A binder for this site on the UPF0033 domain-containing protein from Bacillota faces a mixed chemical problem: a loop and the adjoining helix expose nonpolar side chains right beside polar backbone groups and residues of both charges. The design considered here is a 91-residue minibinder. All structures and effects come from a structure prediction model, and real binding may differ.

Target sequence: MIEVDCLGEICPVPIIRIKENLKSMKSGDSIKVVTDHSCTQQSVMDFFKNKKFKVQCEEVINGVWEITVIKG

Starting binder: SNALRALIDELAAGLSQREKVELGRIIAEVVIEVTGGKYARQARTVVELYERLLRNGIEVTAEDLAQFAMSTAESPEDARRMMRLLRERAQ

Structure prediction before any mutation:
């Protein structure tokens, strides 16, 4: 699992960081992004819509989200 | 904010990947100016990431560019100022 710390980063930084790692991912691999900007969830969900990836989002404390992208 | 997104979509239309990254640099200058330097570090990071995508053959999209501008416009007035400057500098 690749973990990416994006606390304090604006959107589009998290989705760009994910895009950089997609080529190296195999089926079952995942990336987890930590962000404090709620717009990240929508940008990730939009990008992976209709792709063979699963997106999970959890607000781990107030105002902080973990977004996990899993390659199918 | 819809108007700012629409302008960036228009400016990016038909641009090569290299030209989109150049537009990203113009957006960074505009963001820094409109926000009084508040987002200067973040703007430089975004440009660096766009340049890295370009070098690695990974697509920079109009959406990537729009999200940059929109996430730093803290008010409708910021968005209007950004649009004015983008029209002047990106044409």
């Amino acid at each position: 699992m690749i973990e990416v710390d994006c606390l304090g980063e604006i959107c589009p930084v998290p989705i760009i960081r994910i895009k950089e790692n997609l080529k190296s991912m195999k089926s079952g691999d995942s990336i987890k992004v930590v962000t404090d900007h709620s717009c990240t969830q929508q940008s990730v969900m939009d990008f992976f819509k209709n792709k063979k990836f699963k997106v999970q989002c959890e607000e781990v404390i107030n105002g902080v989200w973990e977004i996990t992208v899993i390659k199918g | 904010s819809n108007a700012l997104r629409a302008l960036i979509d228009e400016l990016a239309a038909g641009l090569s990947q290299r030209e989109k990254v150049e537009l990203g640099r113009i957006i960074a200058e505009v963001v820094i100016e409109v926000t009084g330097g508040k987002y200067a570090r973040q703007a430089r990071t975004v440009v660096e990431l766009y340049e890295r995508l370009l070098r690695n053959g990974i697509e920079v999209t109009a959406e990537d560019l729009a999200q940059f501008a929109m996430s730093t416009a803290e008010s409708p007035e910021d968005a209007r100022r950004m649009m004015r400057l983008l029209r002047e500098r990106a044409q």

The binder meets the target with helix 3, helix 4 and the loop between them. Each round compares a mutation with the reference, the best design so far, and the mutation is carried forward only where stated.

Round 1 makes Y50F in binder helix 3, where the tyrosine rests against target I16. Predicted affinity increases, and the mutant becomes the reference. The phenylalanine keeps I16 and, in this model, also reaches target P12. Removing the hydroxyl probably suits these nonpolar side chains, which offer it no hydrogen bond.

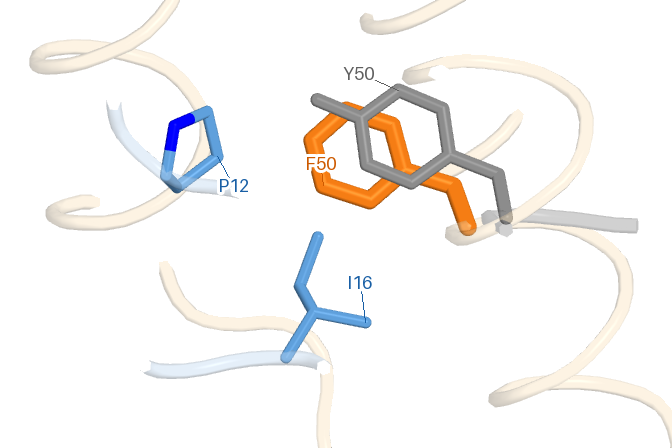
Y50F beside target P12 and I16, with the old side chain in gray, the new one in orange and target residues in blue. Dashes in these pictures mark polar contacts in a single prediction; only those that persist from model to model count as bonds in the text.

Round 2 tests I58V, shortening a binder loop residue that lies against target K19 and K23. Predicted affinity is essentially unchanged. The valine retains K19 but lets go of K23, while binder L53 gains contact with target E20, so the missing methyl group seems dispensable.

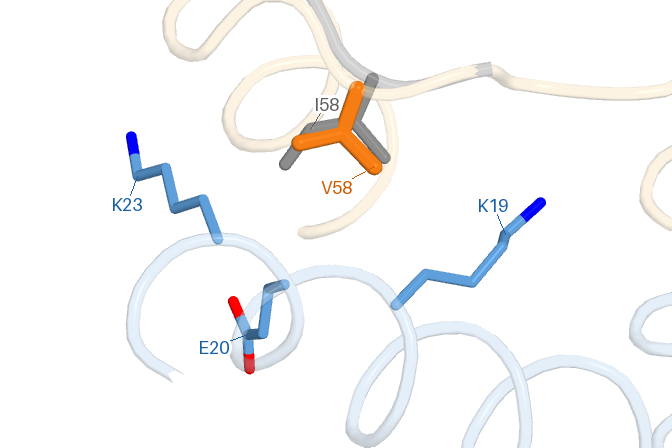
I58V with target K19, E20 and K23.

In round 3, N56E replaces a helix 3 asparagine whose backbone hydrogen-bonds to target K23. The mutation is computed to be neutral. The bond survives, as it needs no particular side chain, and the new carboxylate sits near the like charge of target E20 at no evident net cost.

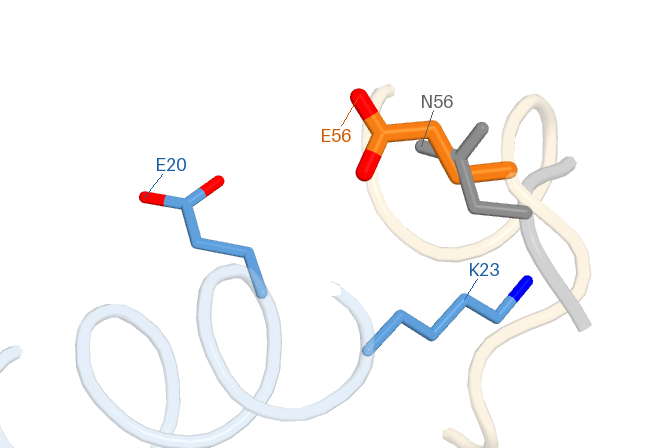
N56E with target E20 and K23.

Round 4 introduces Q67R in helix 4, where the glutamine touches target C11 and P12. Predicted affinity decreases sharply. The arginine instead contacts target S43 and forms a salt bridge with target D46, while binder S71 loses its hydrogen bond to the C11 backbone. The new ion pair apparently cannot repay a disturbed fit against the target loop.

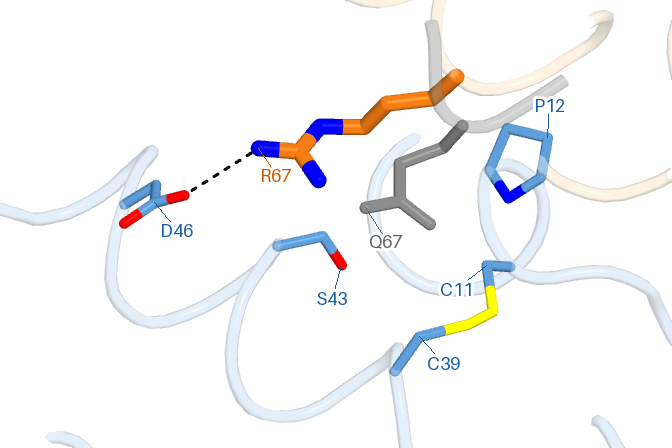
Q67R with target C11, P12, C39, S43 and D46.

Round 5 applies R52Y to a helix 3 arginine that forms a salt bridge with target E20. The mutant performs on a par with the reference in silico. The tyrosine leans on E20, and binder L49 picks up target R17, so added packing may offset the lost charge pair.

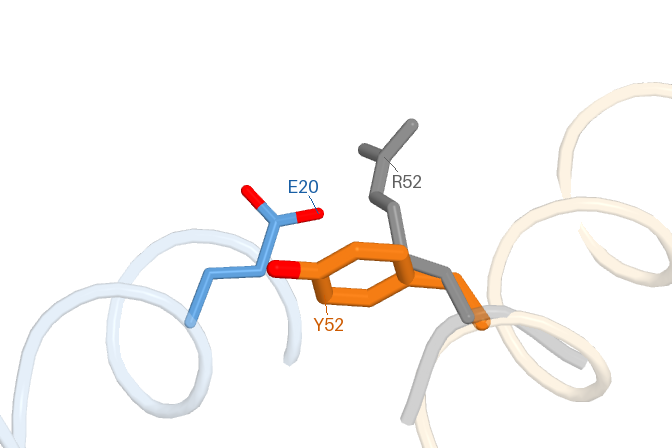
R52Y with target E20.

In round 6, G57L adds a side chain to a binder loop glycine that only grazes target K23. Predicted binding stays about level. The leucine finds no consistent partner on the target, which probably explains why its nonpolar surface brings no gain. A like-charge approach between binder E63 and target D46 also disappears.

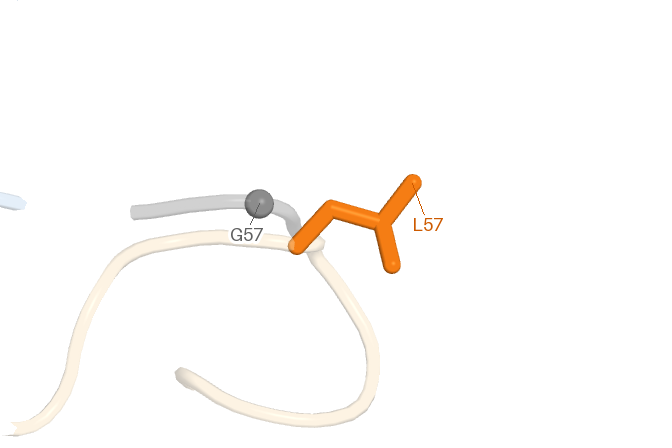
G57L, with no target residue near enough to be drawn.

Round 7 examines F68Y in helix 4, where the phenylalanine covers target I10 and P12. The mutation is computed to be strongly unfavorable. The tyrosine still touches both residues, but binder V46 loses its hold on them. A plausible reading is that the hydroxyl is costly to bury and upsets the neighboring packing.

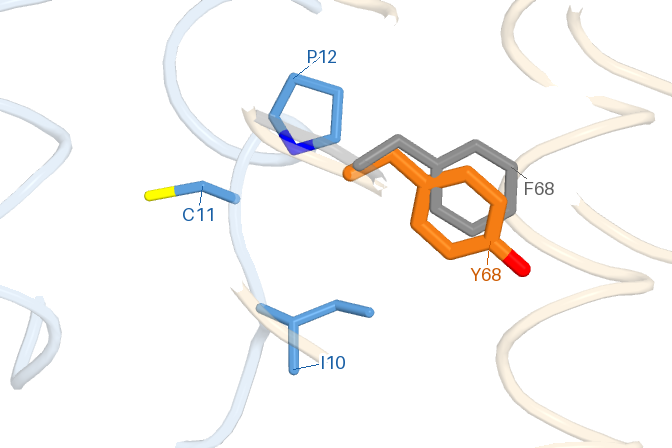
F68Y with target I10, C11 and P12.

Round 8 makes S71M, replacing the helix 4 serine that hydrogen-bonds to the backbone of target C11. This is predicted to weaken binding. The methionine reaches target I10 and H37 but has no hydroxyl to keep the bond, suggesting that a small polar contact is worth more here than extra nonpolar surface.

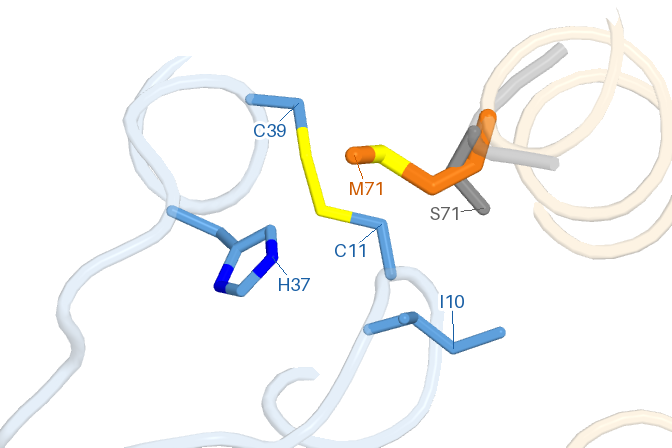
S71M with target I10, C11, H37 and C39.

Round 9 tests Q67E at the glutamine next to target C11 and P12. Predicted affinity holds steady. The glutamate trades those contacts for a hydrogen bond to target S43. Elsewhere, binder R41 bonds to the target G8 backbone, binder L49 gains target R17, and binder L53 loses target K19. Glutamate is close to glutamine in size, which may be why it spares the binder S71 bond that arginine disrupts.

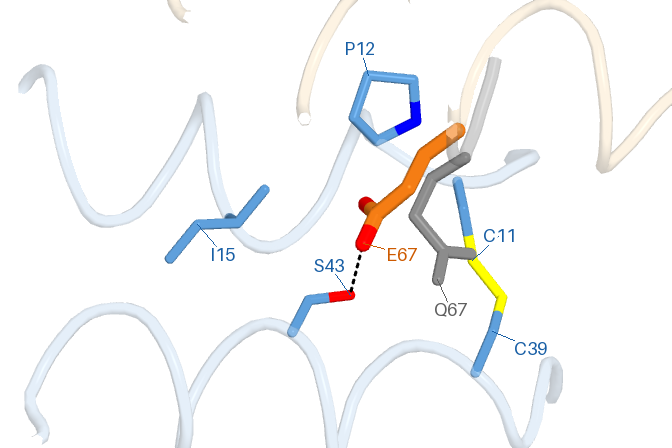
Q67E with target C11, P12, I15, C39 and S43.

In round 10, V46F enlarges a helix 3 valine nestled against target I10 and P12. The mutant underperforms in silico. The phenylalanine keeps only P12, and new contacts from binder I58 to target E20 and binder Q67 to target S43 do not compensate. The ring is probably too large for the space that valine fills.

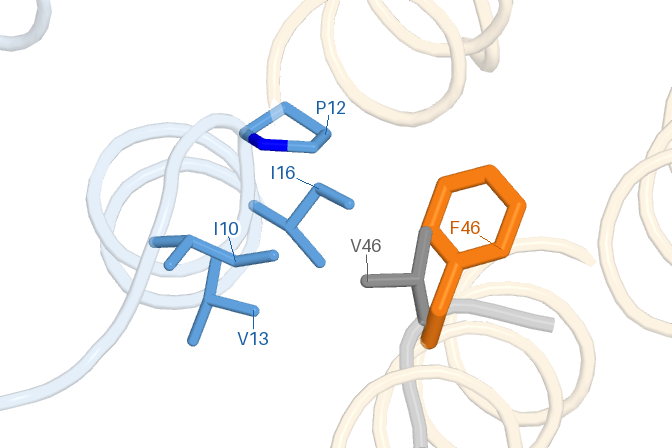
V46F with target I10, P12, V13 and I16.

Round 11 introduces Q42H in helix 3, where the glutamine lies against target I10. The mutation is predicted to strengthen binding and joins Y50F in the reference. The histidine keeps I10, binder R41 bonds to the target G8 backbone, binder I58 gains target E20, and binder L53 loses target K19. The R41 bond also appears in neutral rounds 3 and 9, so the gain may owe more to how the compact, polar ring fits the target loop.

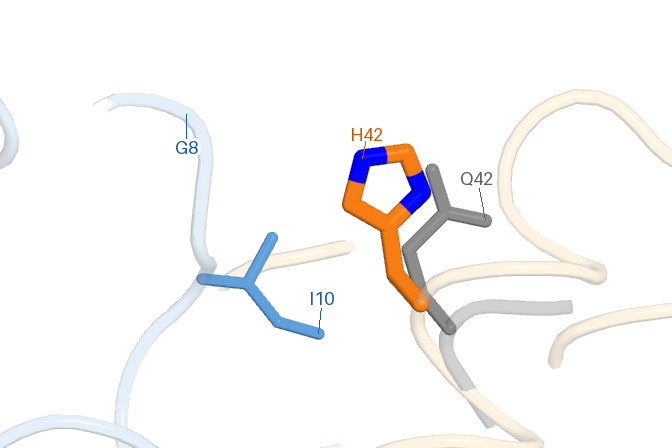
Q42H with target G8 and I10.

Round 12 applies D64Y to a helix 4 aspartate that touches target P12 and forms a salt bridge with target K19. Predicted affinity decreases. The tyrosine spreads over target P12, I15, I16 and K19 and hydrogen-bonds to the lysine, but the charge pair is gone. Binder R41 also loses its links to target G8 and E9, and binder V46 loses target I10. These losses appear to outweigh the broader packing.

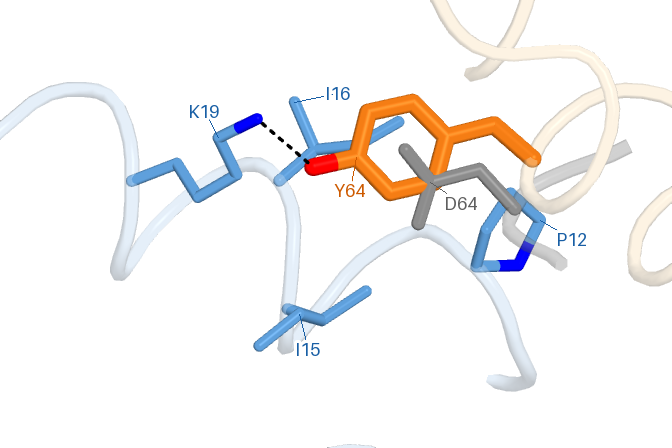
D64Y with target P12, I15, I16 and K19.

Round 13 tries D64E at the same aspartate, with its contact to target P12 and salt bridge to target K19. The mutant outperforms the reference in silico and replaces it. The glutamate preserves both interactions and also lies along the K19 side chain. Its extra methylene likely adds packing without giving up the charge.

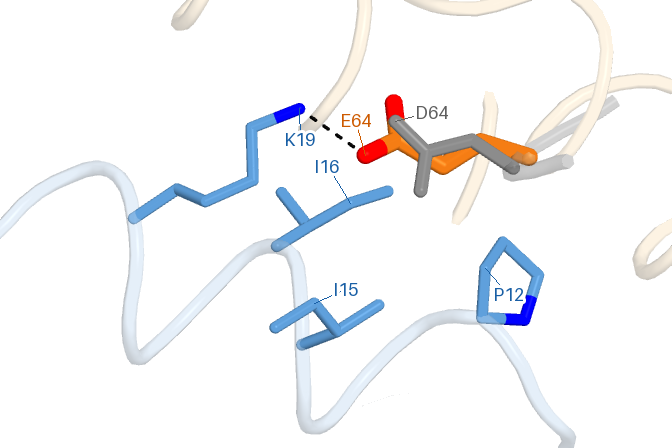
D64E with target P12, I15, I16 and K19.

In round 14, L53A trims a helix 3 leucine in contact with target I16. The computed effect is negligible. The alanine makes no lasting target contact, and binder E64 shifts its packing from target K19 to I15. The leucine may be expendable because binder L49 and F50 also cover I16.

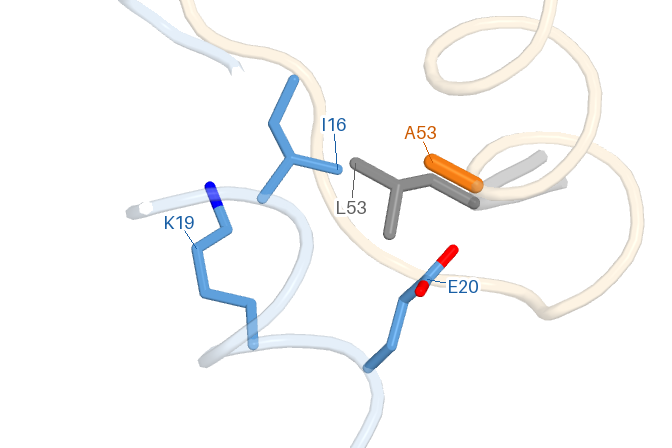
L53A with target I16, K19 and E20.

Round 15 examines H42Y, at a histidine that in the current reference touches target I10 and hydrogen-bonds to the target G8 backbone. The mutation is computed to be unfavorable. The tyrosine keeps I10 but bonds to the backbone of target C11 instead. Binder Y39 loses I10, and binder R41 loses both its G8 bond and its salt bridge with target E9, suggesting that the larger ring displaces its neighbors.

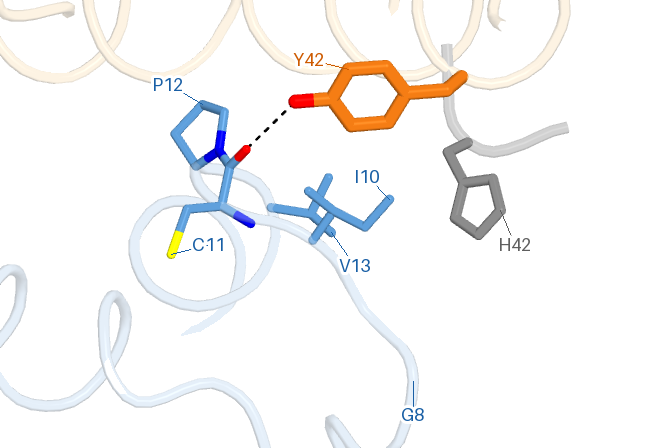
H42Y with target G8, I10, C11, P12 and V13.

Round 16 makes Q67L, where the binder glutamine now rests on target P12. No clear change in affinity is predicted. The leucine holds the same contact, and binder S71 settles against target C11. A medium-sized side chain evidently need not be polar at this position.

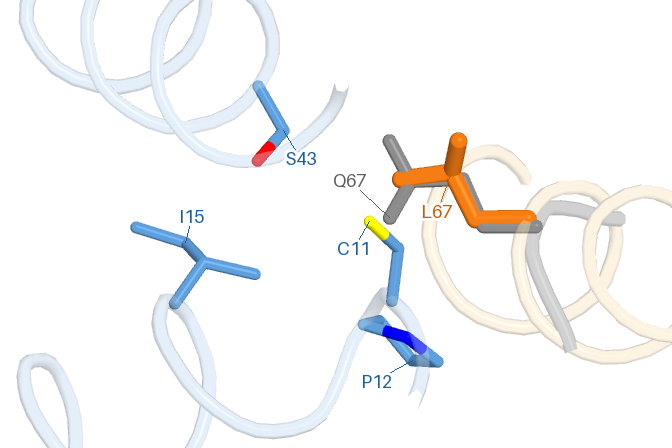
Q67L with target C11, P12, I15 and S43.

Round 17 tests N56S at the asparagine whose backbone bonds to target K23. The mutant roughly matches the reference in silico. The serine only brushes K23 and the hydrogen bond is no longer seen, which implies that this peripheral contact contributes little.

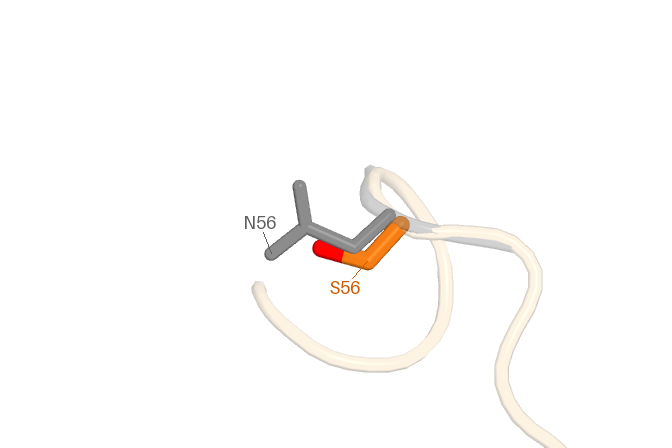
N56S, with no target residue close enough to be shown.

Round 18 introduces Q67F, placing a ring where the glutamine meets target P12. Binding is predicted to weaken. The phenylalanine leaves P12 for target S43, and binder E63 comes near the like charge of target D46. Since glutamate also leaves P12 without penalty, bulk is the likelier cause: glutamate and leucine are tolerated here, while the larger phenylalanine and arginine are not.

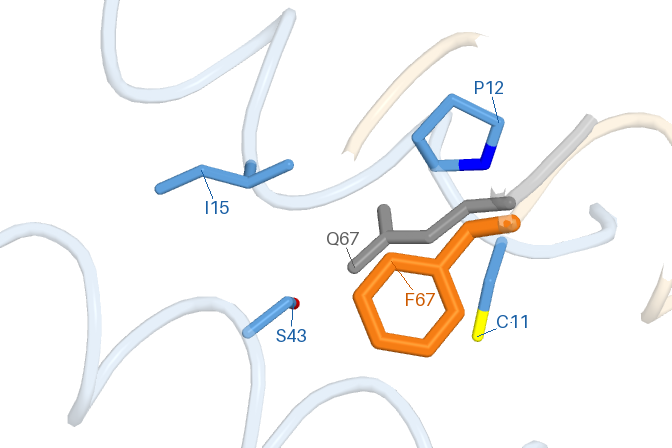
Q67F with target C11, P12, I15 and S43.

The best design overall is Y50F+Q42H+D64E. It outperforms the starting binder by a wide margin in silico, and its interface is predicted with confidence.

Final binder: SNALRALIDELAAGLSQREKVELGRIIAEVVIEVTGGKYARHARTVVELFERLLRNGIEVTAEELAQFAMSTAESPEDARRMMRLLRERAQ

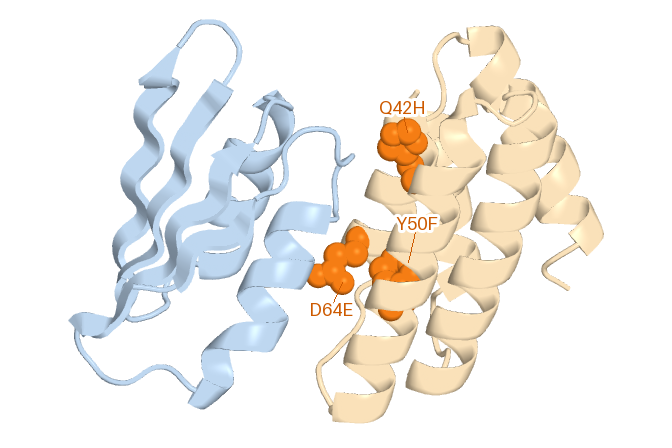
The whole final complex, with the target in pale blue, the binder in pale orange and the side chains of Y50F+Q42H+D64E as orange spheres.

The predictions favor a closely fitted, nonpolar cover for target I10, P12, V13 and I16, supplied by binder Y39, V46, L49, F50 and F68. Phenylalanine is preferred to tyrosine at binder position 50 and especially at 68, and position 46 is better served by compact valine than by phenylalanine. The roles of Y39 and L49, like that of binder R41, rest on modelled contacts alone, since none is mutated.

Around this core, the predictions favor polar groups of matching reach. Binder H42 and R41 hydrogen-bond to the target G8 backbone, R41 pairs with target E9, and the small hydroxyl of binder S71 engages the target C11 backbone. Binder position 64 does best with an acid facing target K19, glutamate ahead of aspartate. Binder position 67 accepts medium-sized side chains of varied polarity, and positions 52, 53, 56, 57 and 58 tolerate the mutations tried without benefiting from them. The changes to avoid, as computed, are hydroxyls on the binder rings at 50 and 68 and bulky replacements at 42, 46, 64, 67 and 71, even when they create new contacts with the target.